# Side-chain preferences of a minibinder against a halobacterial thioredoxin

A cysteine, the first of the pair that forms the classic redox motif, marked the binding site on the target, a thioredoxin from Halobacteria. Around it lay loops offering exposed backbone and patches of nonpolar surface. All structures and binding effects described here were computed, and none was measured.

Target sequence: MSSTDSASAPTKPVRIETVAELDALVDEHDRVLLDIYTKGCTLCQSIEPVLGNVAKATDVVVAMINPQTDMAVAEQYTIRSVPTLLLFEDGALVDRLADGFQGAQAIVDFVERPE

Starting sequence of the 80-residue minibinder: QSLKENKKILLRIAREVLAIVQKHDPSFTVDVNDVLKGDEKAFQKLAKGMLKAIEKSDKPEEDEKLLGQFTFYYFLVQNQ

Predicted starting complex, target first:
Amino acid sequence: MSSTDSASAPTKPVRIETVAELDALVDEHDRVLLDIYTKGCTLCQSIEPVLGNVAKATDVVVAMINPQTDMAVAEQYTIRSVPTLLLFEDGALVDRLADGFQGAQAIVDFVERPE
Amino acid sequence: QSLKENKKILLRIAREVLAIVQKHDPSFTVDVNDVLKGDEKAFQKLAKGMLKAIEKSDKPEEDEKLLGQFTFYYFLVQNQ
Repeated sequence: MSSTDSASAPTKPVRIETVAELDALVDEHDRVLLDIYTKGCTLCQSIEPVLGNVAKATDVVVAMINPQTDMAVAEQYTIRSVPTLLLFEDGALVDRLADGFQGAQAIVDFVERPE
Repeated sequence: QSLKENKKILLRIAREVLAIVQKHDPSFTVDVNDVLKGDEKAFQKLAKGMLKAIEKSDKPEEDEKLLGQFTFYYFLVQNQ
């Protein structure tokens, strides 16, 4: 039986460096939001407070990766823009948002999207 | 994608961004070749100009997407 116990799940965004770390989070947690960013990206910096709020207020584990530390993430997920948000549910990528900066509500709506 | 291909993509996107910025501020100038060479001041000047142009844009979501692509390819090229 797969365990979804997340009693120790992070309540702040987790900075990761590799696809292997991403795979571990996705395997361990039911819902993972991945933020792909770069240093010196003003749009990326502007959404960080919103990502902090998502990590604190929801059951979604938030991870952040700069693809310069492991370009495999950009290749594997066909990243062409920053910031890009990827939503993983039950071990699978289920949605992505790469339409430039959206306000806090757009990110919340993305995470809490109706099925 | 090779460095040569990524530089071509960056050049194309940088020219598109410059055209949008100049549409909204005709006196704006930056040498996109400096952006290609990794001149951070040139990159930031063009990116900031684009942010200002987006405030006045008829299509802000499309322009934000283009800025996000510009930013990604700029840093991608620097990392290669």

The binder's fourth helix lay across the site, with its Gly68 hydrogen bonded, backbone to backbone, to target Val82. Its third helix met the residues flanking the cysteine, target Cys41. Each candidate was made from the best design so far, the incumbent, and compared with it. Mutations were carried forward only when a candidate replaced the incumbent.

## The fourth helix and the loop around target Val82

The first candidate changed binder phenylalanine 72 to methionine, tyrosine 73 to glutamine and asparagine 79 to threonine. Phe72 had nestled against target Ala74 and Ile79 through Val82, Tyr73 against target Arg80, and Asn79 against target Gln68. The predicted effect was a weaker interaction. Met72 reached target Pro67 but lost Ala74 and Ile79, Gln73 made no lasting contact, and Thr79 only grazed its partner. Thinner packing probably explained the decline.

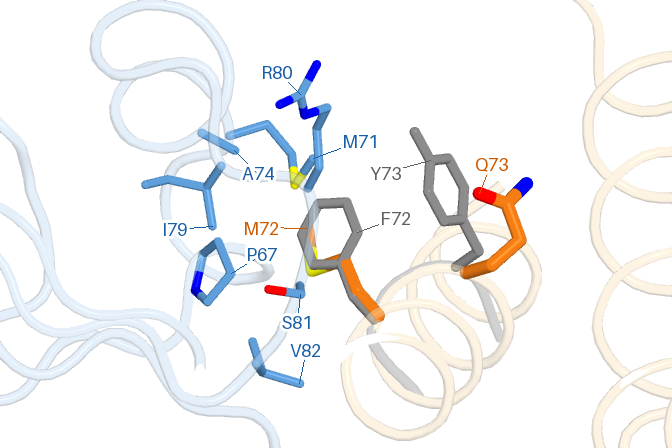
Phenylalanine 72 to methionine and tyrosine 73 to glutamine, with old side chains gray, new ones orange and target residues, including Pro67 and Arg80, blue. Dashes in these pictures mark polar contacts in a single prediction; a bond that most other predictions lack is treated as absent in the text.

Phenylalanine 72 to aspartate was paired with phenylalanine 75 to tyrosine, whose original ring had covered target Thr38, Lys39, Gly40 and Gln68. The pair appeared to impair predicted binding severely, and no reliable complex emerged. Burying a carboxylate beside target Ile79 and Val82 was a plausible cost.

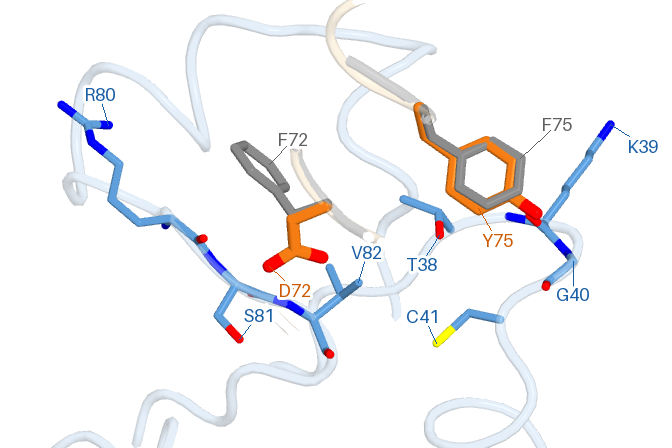
Phenylalanine 72 to aspartate and phenylalanine 75 to tyrosine, overlaid on the incumbent's pose near target Lys39 and Val82.

Glutamate 61 to threonine, at a position that had brushed target Asp99, accompanied phenylalanine 72 to serine and asparagine 79 to threonine. Compared with the incumbent, this candidate was predicted to reduce affinity greatly. Its placement was uncertain, perhaps because serine could fill little of the space the ring had left.

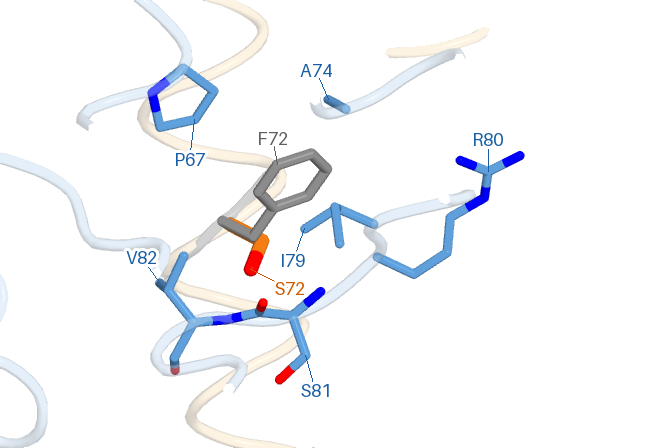
Phenylalanine 72 to serine, overlaid on the incumbent's pose near target Ala74 and Ile79.

## The cysteine's neighbours and the centre of the site

On the binder's third helix, glutamine 44 to asparagine and leucine 51 to threonine altered residues that had, respectively, bonded to the backbone of target Gly40 and leaned on target Thr42. The main finding was a much weaker modelled interaction, without a settled binding mode. Both replacements were shorter and may have failed to reach their partners.

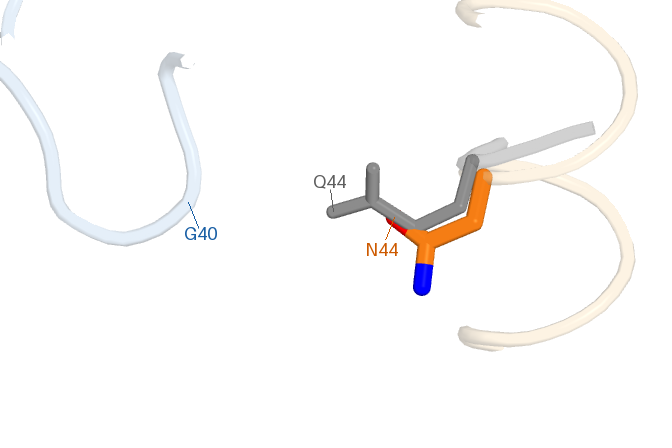
Glutamine 44 to asparagine beside target Gly40.

The next candidate combined glutamine 69 to histidine, phenylalanine 72 to leucine and asparagine 79 to aspartate. The backbone of binder Gln69 had hydrogen bonded to target Ser81. In the prediction, the set appeared to damage binding badly, leaving no dependable contacts to inspect. Leucine, though hydrophobic, may have been a poor substitute for a flat ring.

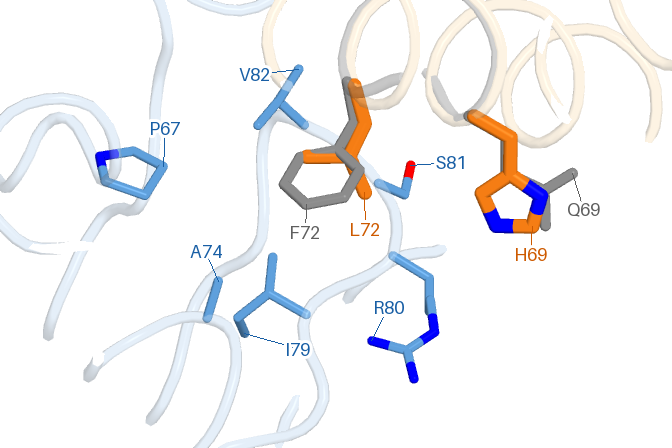
Phenylalanine 72 to leucine and glutamine 69 to histidine, overlaid on the incumbent's pose near target Ile79 and Ser81.

Glutamine 44 to leucine and glycine 68 to serine changed the binder's hydrogen-bonding partners for target Gly40 and Val82. Affinity was predicted to fall far below the incumbent's, and the docking was unresolved. Leucine's side chain could not hydrogen bond, while even a small serine might have crowded the closely apposed backbones.

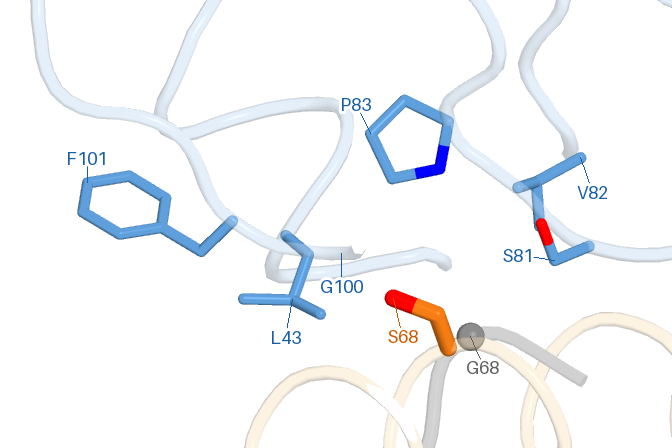
Glycine 68 to serine among target Ser81, Val82 and Pro83.

Glutamine 1 to valine, threonine 71 to isoleucine and phenylalanine 72 to valine came together. Binder Gln1 had skimmed target Arg80, and binder Thr71 had rested on target Cys41 and Val82. The computed interaction weakened sharply, with no trustworthy arrangement of the chains. Adding bulk at position 71 while removing it at 72 may have spoiled the fit.

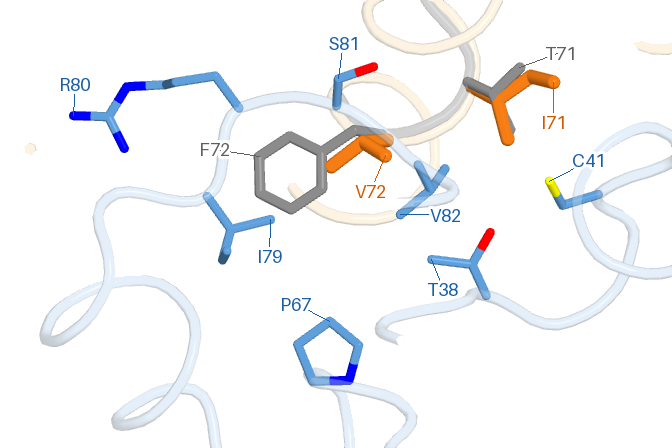
Threonine 71 to isoleucine and phenylalanine 72 to valine, overlaid on the incumbent's pose near target Cys41 and Val82.

## The flanks of the interface

Glutamate 64 to aspartate and asparagine 79 to glutamate affected opposite ends of the interface, at target Gly100 and Gln68. They appeared to impair modelled binding heavily, and the binder could not be placed reliably. Aspartate's low helix propensity and the added charge at position 79 were both possible causes.

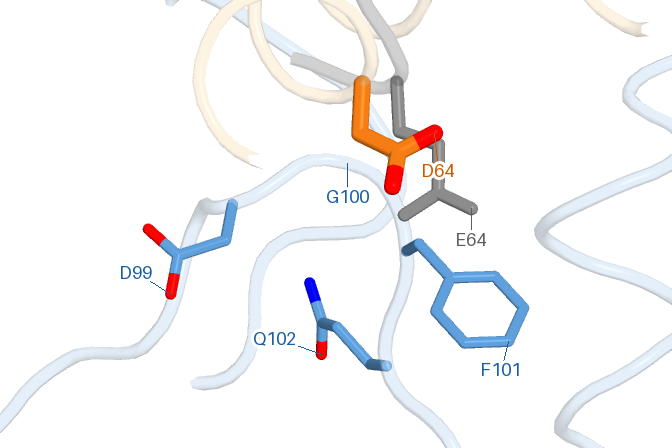
Glutamate 64 to aspartate beside target Asp99, Gly100 and Phe101.

Leucine 67 to glycine and leucine 76 to aspartate accompanied phenylalanine 75 to tyrosine. Binder Leu67 had lacked a consistent partner, and Leu76 had only grazed target Met71. Relative to the incumbent, a large loss of affinity was predicted. No clear complex formed in the model, possibly because losing two helix-favouring leucines destabilised the fourth helix.

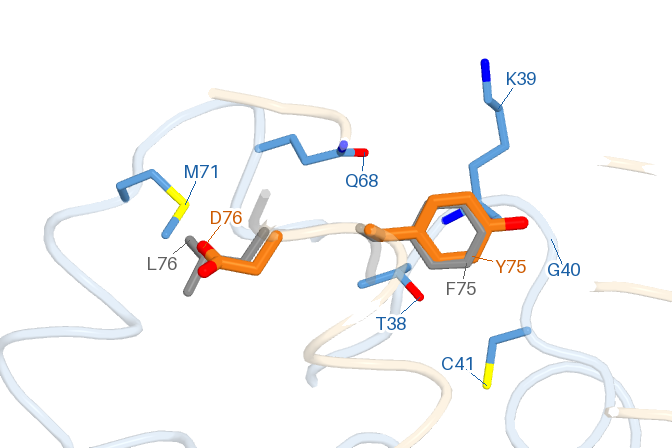
Phenylalanine 75 to tyrosine and leucine 76 to aspartate near target Lys39, Gln68 and Met71.

Phenylalanine 43 to alanine removed a ring at the fringe of target Gly40, alongside phenylalanine 72 to leucine and asparagine 79 to threonine. What stood out was a far weaker predicted interaction. The geometry was indeterminate, although the result matched that of the earlier candidate carrying Leu72.

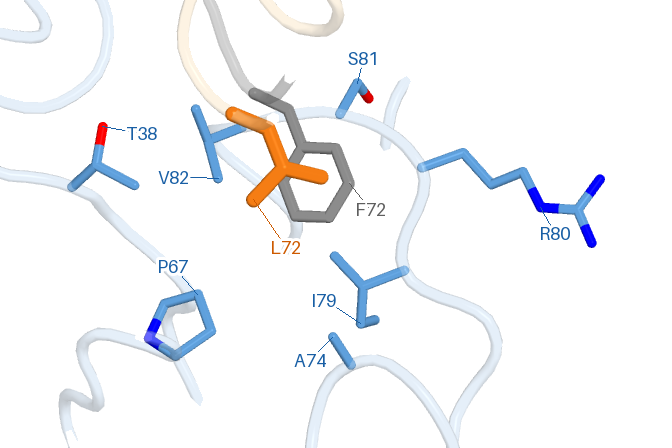
Phenylalanine 72 to leucine among target Pro67, Ile79 and Val82.

## The target backbone from Gly40 to Thr42

Alanine 47 to glutamine lengthened a binder residue with no regular target contact, while tyrosine 73 to phenylalanine removed the hydroxyl from the ring on target Arg80. Together they appeared to improve predicted binding greatly, and the candidate became the incumbent. Gln47 hydrogen bonded to the backbone of target Gly40 and Thr42, and Phe73 stayed on Arg80. Binder Gln69 lost its bond to target Ser81, and binder Phe75 its contact with Gly40. Glutamine probably bridged a gap that alanine could not, though neither mutation was tested alone.

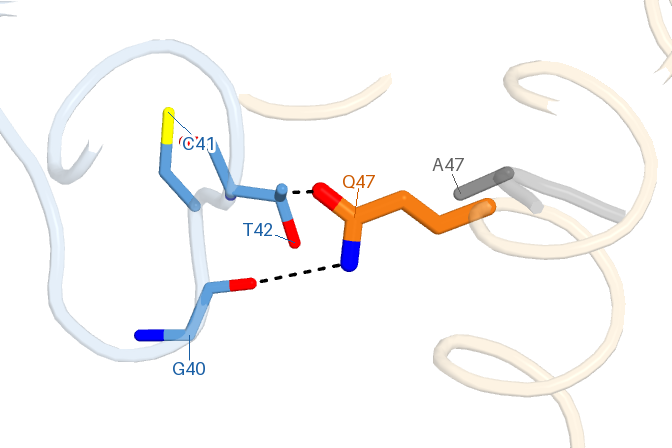
Alanine 47 to glutamine beside target Gly40, Cys41 and Thr42.

Glutamine 44 to threonine, glutamine 47 to histidine and glutamine 69 to histidine then replaced both amides bonded to this backbone, plus one lightly touching target Arg80 and Ser81. Against the new incumbent, affinity was predicted to drop steeply. No credible pose remained, suggesting that threonine and histidine could not reproduce glutamine's reach and bonding geometry.

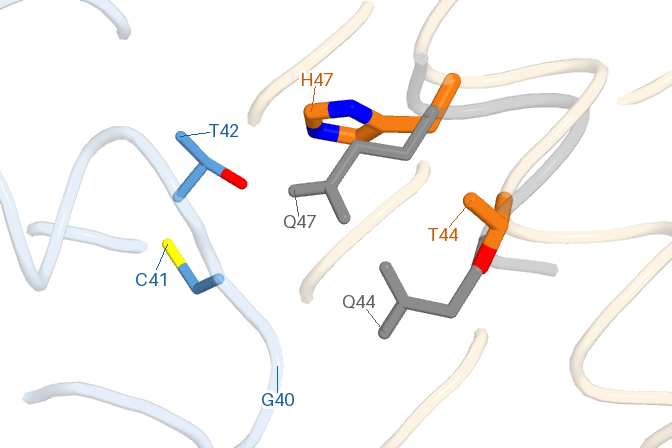
Glutamine 44 to threonine and glutamine 47 to histidine near target Gly40 and Thr42.

## Along the fourth helix, from target Asp99 to Lys39

Glutamate 61 to lysine reversed a charge near target Asp99, and phenylalanine 75 to arginine replaced the ring on target Thr38, Lys39 and Gln68. The modelled interaction strengthened, and both mutations entered the incumbent. Lys61 bonded to the backbone of target Asp99 and Phe101, while Arg75 kept the ring's contacts and bonded to the Lys39 backbone. Binder Glu64 gained packing on target Leu43 and lost it on Phe101, and binder Gln44 released target Gly40. The new bonds and reduced repulsion from Asp99 may both have helped.

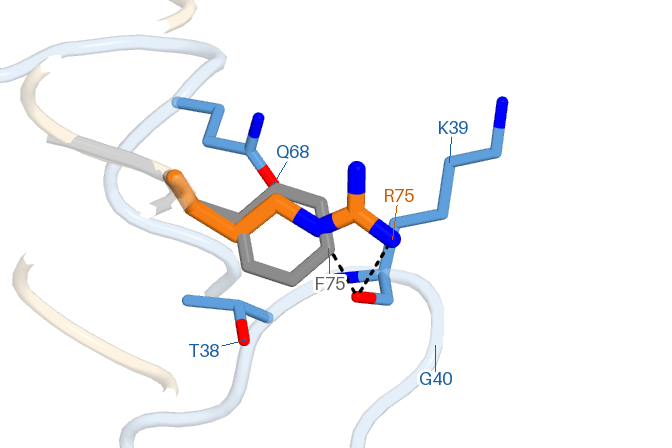
Phenylalanine 75 to arginine beside target Thr38, Lys39 and Gln68.

Leucine 51 to phenylalanine, at a position then touching target Thr42 and Leu43, joined phenylalanine 72 to isoleucine and leucine 76 to methionine. These appeared to impair computed binding profoundly, leaving the binder's position undefined. Since all three residues remained nonpolar, shape seemed to matter beyond hydrophobicity.

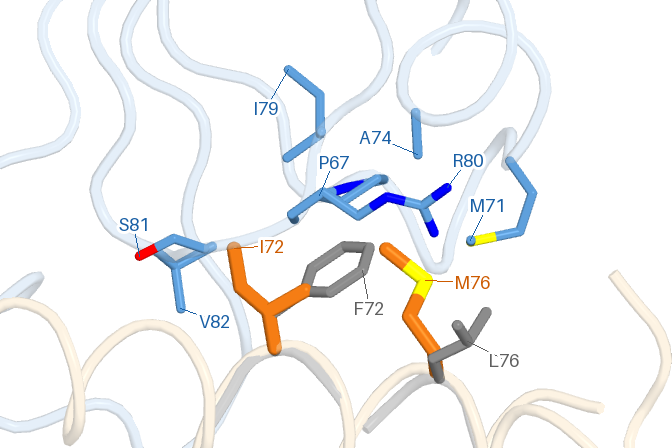
Phenylalanine 72 to isoleucine and leucine 76 to methionine, overlaid on the incumbent's pose near target Met71 and Ile79.

Phenylalanine 70 to methionine changed a binder residue without a stable target contact, while arginine 75 to phenylalanine removed the side chain bonded to target Lys39. The pair was predicted to roughly preserve affinity, so the incumbent stayed. Phe75 lay against target Thr38, Pro67, Gln68 and Met71, and binder Asn79 lost its packing on Gln68. Nonpolar contact may have offset the missing hydrogen bond.

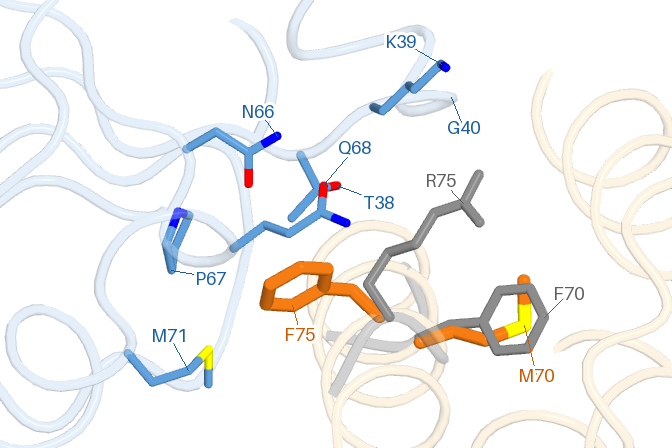
Arginine 75 to phenylalanine and phenylalanine 70 to methionine, with target Thr38, Pro67 and Met71.

Arginine 75 to phenylalanine recurred with isoleucine 13 to leucine, at a first-helix position outside the interface. The predicted interaction was essentially unchanged, and the incumbent was retained. Phe75 touched target Thr38, Lys39 and Gln68, binder Gln44 regained its bond to target Gly40, and binder Gln47 settled against target Thr42. Arginine and phenylalanine again seemed interchangeable.

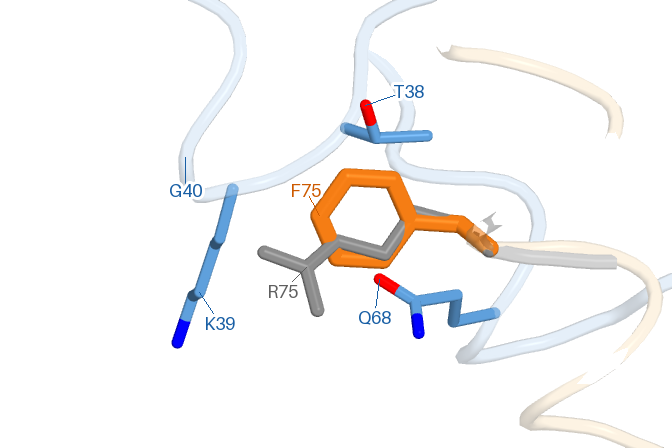
Arginine 75 to phenylalanine beside target Thr38, Lys39 and Gln68.

Glutamate 64 to alanine was combined with phenylalanine 70 to methionine and arginine 75 to phenylalanine. Glu64 had touched target Leu43 and bonded to the backbone of target Phe101. The trio appeared to improve modelled binding and was carried into the incumbent. Ala64 sat against target Gly100 and Phe101, Phe75 again reached target Pro67 and Met71, and binder Gln44 recovered its bond to target Gly40. Binder Lys61 lost its bond to target Phe101, and binder Asn79 its packing on target Gln68. Because the other two mutations had been neutral together, the gain pointed to alanine, whose small, helix-favouring side chain probably suited the close approach to this loop.

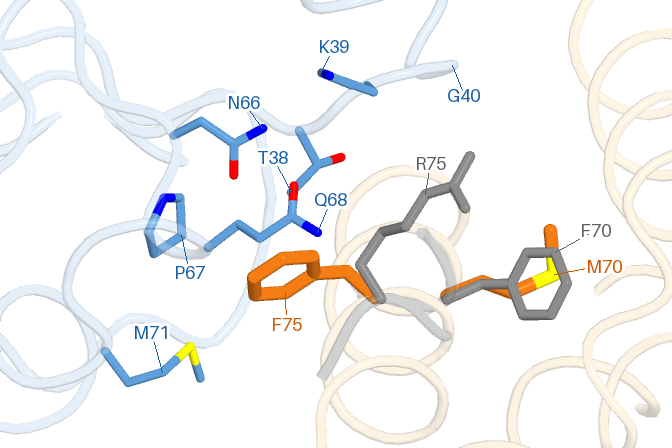
Phenylalanine 70 to methionine and arginine 75 to phenylalanine, with target Pro67, Gln68 and Met71.

Alanine 64 to valine and phenylalanine 75 to isoleucine altered those same contacts around target Gly100 and Pro67. Compared with the incumbent, they were predicted to reduce affinity drastically, and no convincing complex was obtained. Both side chains branched close to the backbone, which may have suited neither the helix nor its fit to the target.

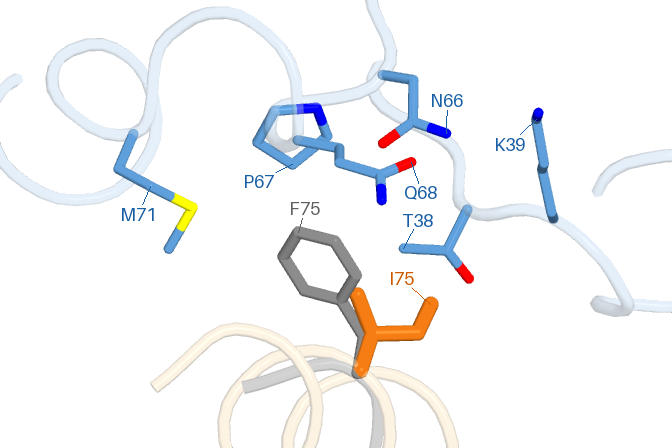
Phenylalanine 75 to isoleucine, overlaid on the incumbent's pose near target Thr38 and Pro67.

## The rim near target Gly40 and Arg80

Glutamine 1 to leucine and phenylalanine 43 to leucine changed binder residues in only glancing contact with target Arg80 and Gly40, respectively. The computed interaction was much weaker. Neither leucine engaged the target consistently, binder Gln44 and Gln47 lost their respective bonds to the backbone of target Gly40 and Thr42, and binder Phe73 left target Arg80. The original contacts were too slight to explain this, though Phe43 may have braced the third helix.

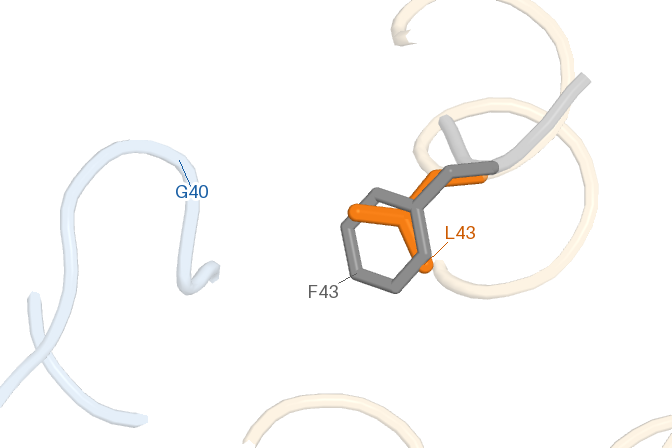
Phenylalanine 43 to leucine near target Gly40.

## The interface as a whole

The best design carried alanine 47 to glutamine, glutamate 61 to lysine, glutamate 64 to alanine, phenylalanine 70 to methionine and tyrosine 73 to phenylalanine. It was predicted to bind far better than the start, through a confidently modelled interface.

Final sequence: QSLKENKKILLRIAREVLAIVQKHDPSFTVDVNDVLKGDEKAFQKLQKGMLKAIEKSDKPKEDAKLLGQMTFFYFLVQNQ

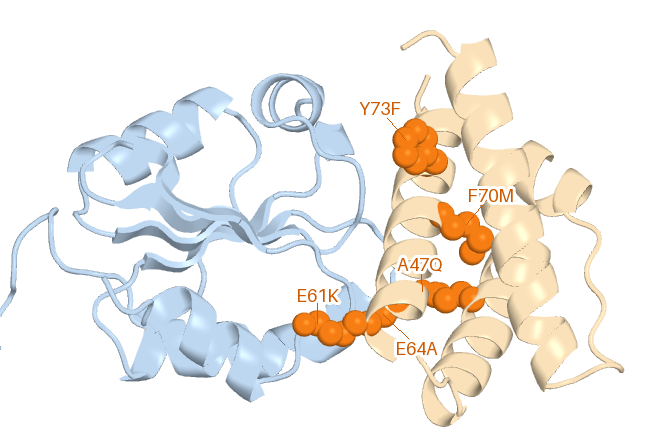
The final complex, with the target pale blue, the binder pale orange and side chains differing from the start as orange spheres.

At the centre, the predictions favoured binder Gly68 against the backbone of target Val82, Thr71 against target Cys41, and Phe72 against target Ala74 and Ile79 through Val82. Every candidate replacing Phe72 fared worse, although each carried other mutations. On the third helix, they favoured glutamines at 44 and 47, long enough to reach the target backbone, with Leu51 on target Thr42 and Leu43. Toward the edges, the preferred binder had lysine at 61, alanine at 64, an aromatic ring at 73, and phenylalanine or arginine at 75.

The predictions disfavoured combinations that shortened the third-helix glutamines, enlarged binder Gly68, put beta-branched residues at 64, 72 or 75, introduced aspartate into the fourth helix, or replaced binder Phe43.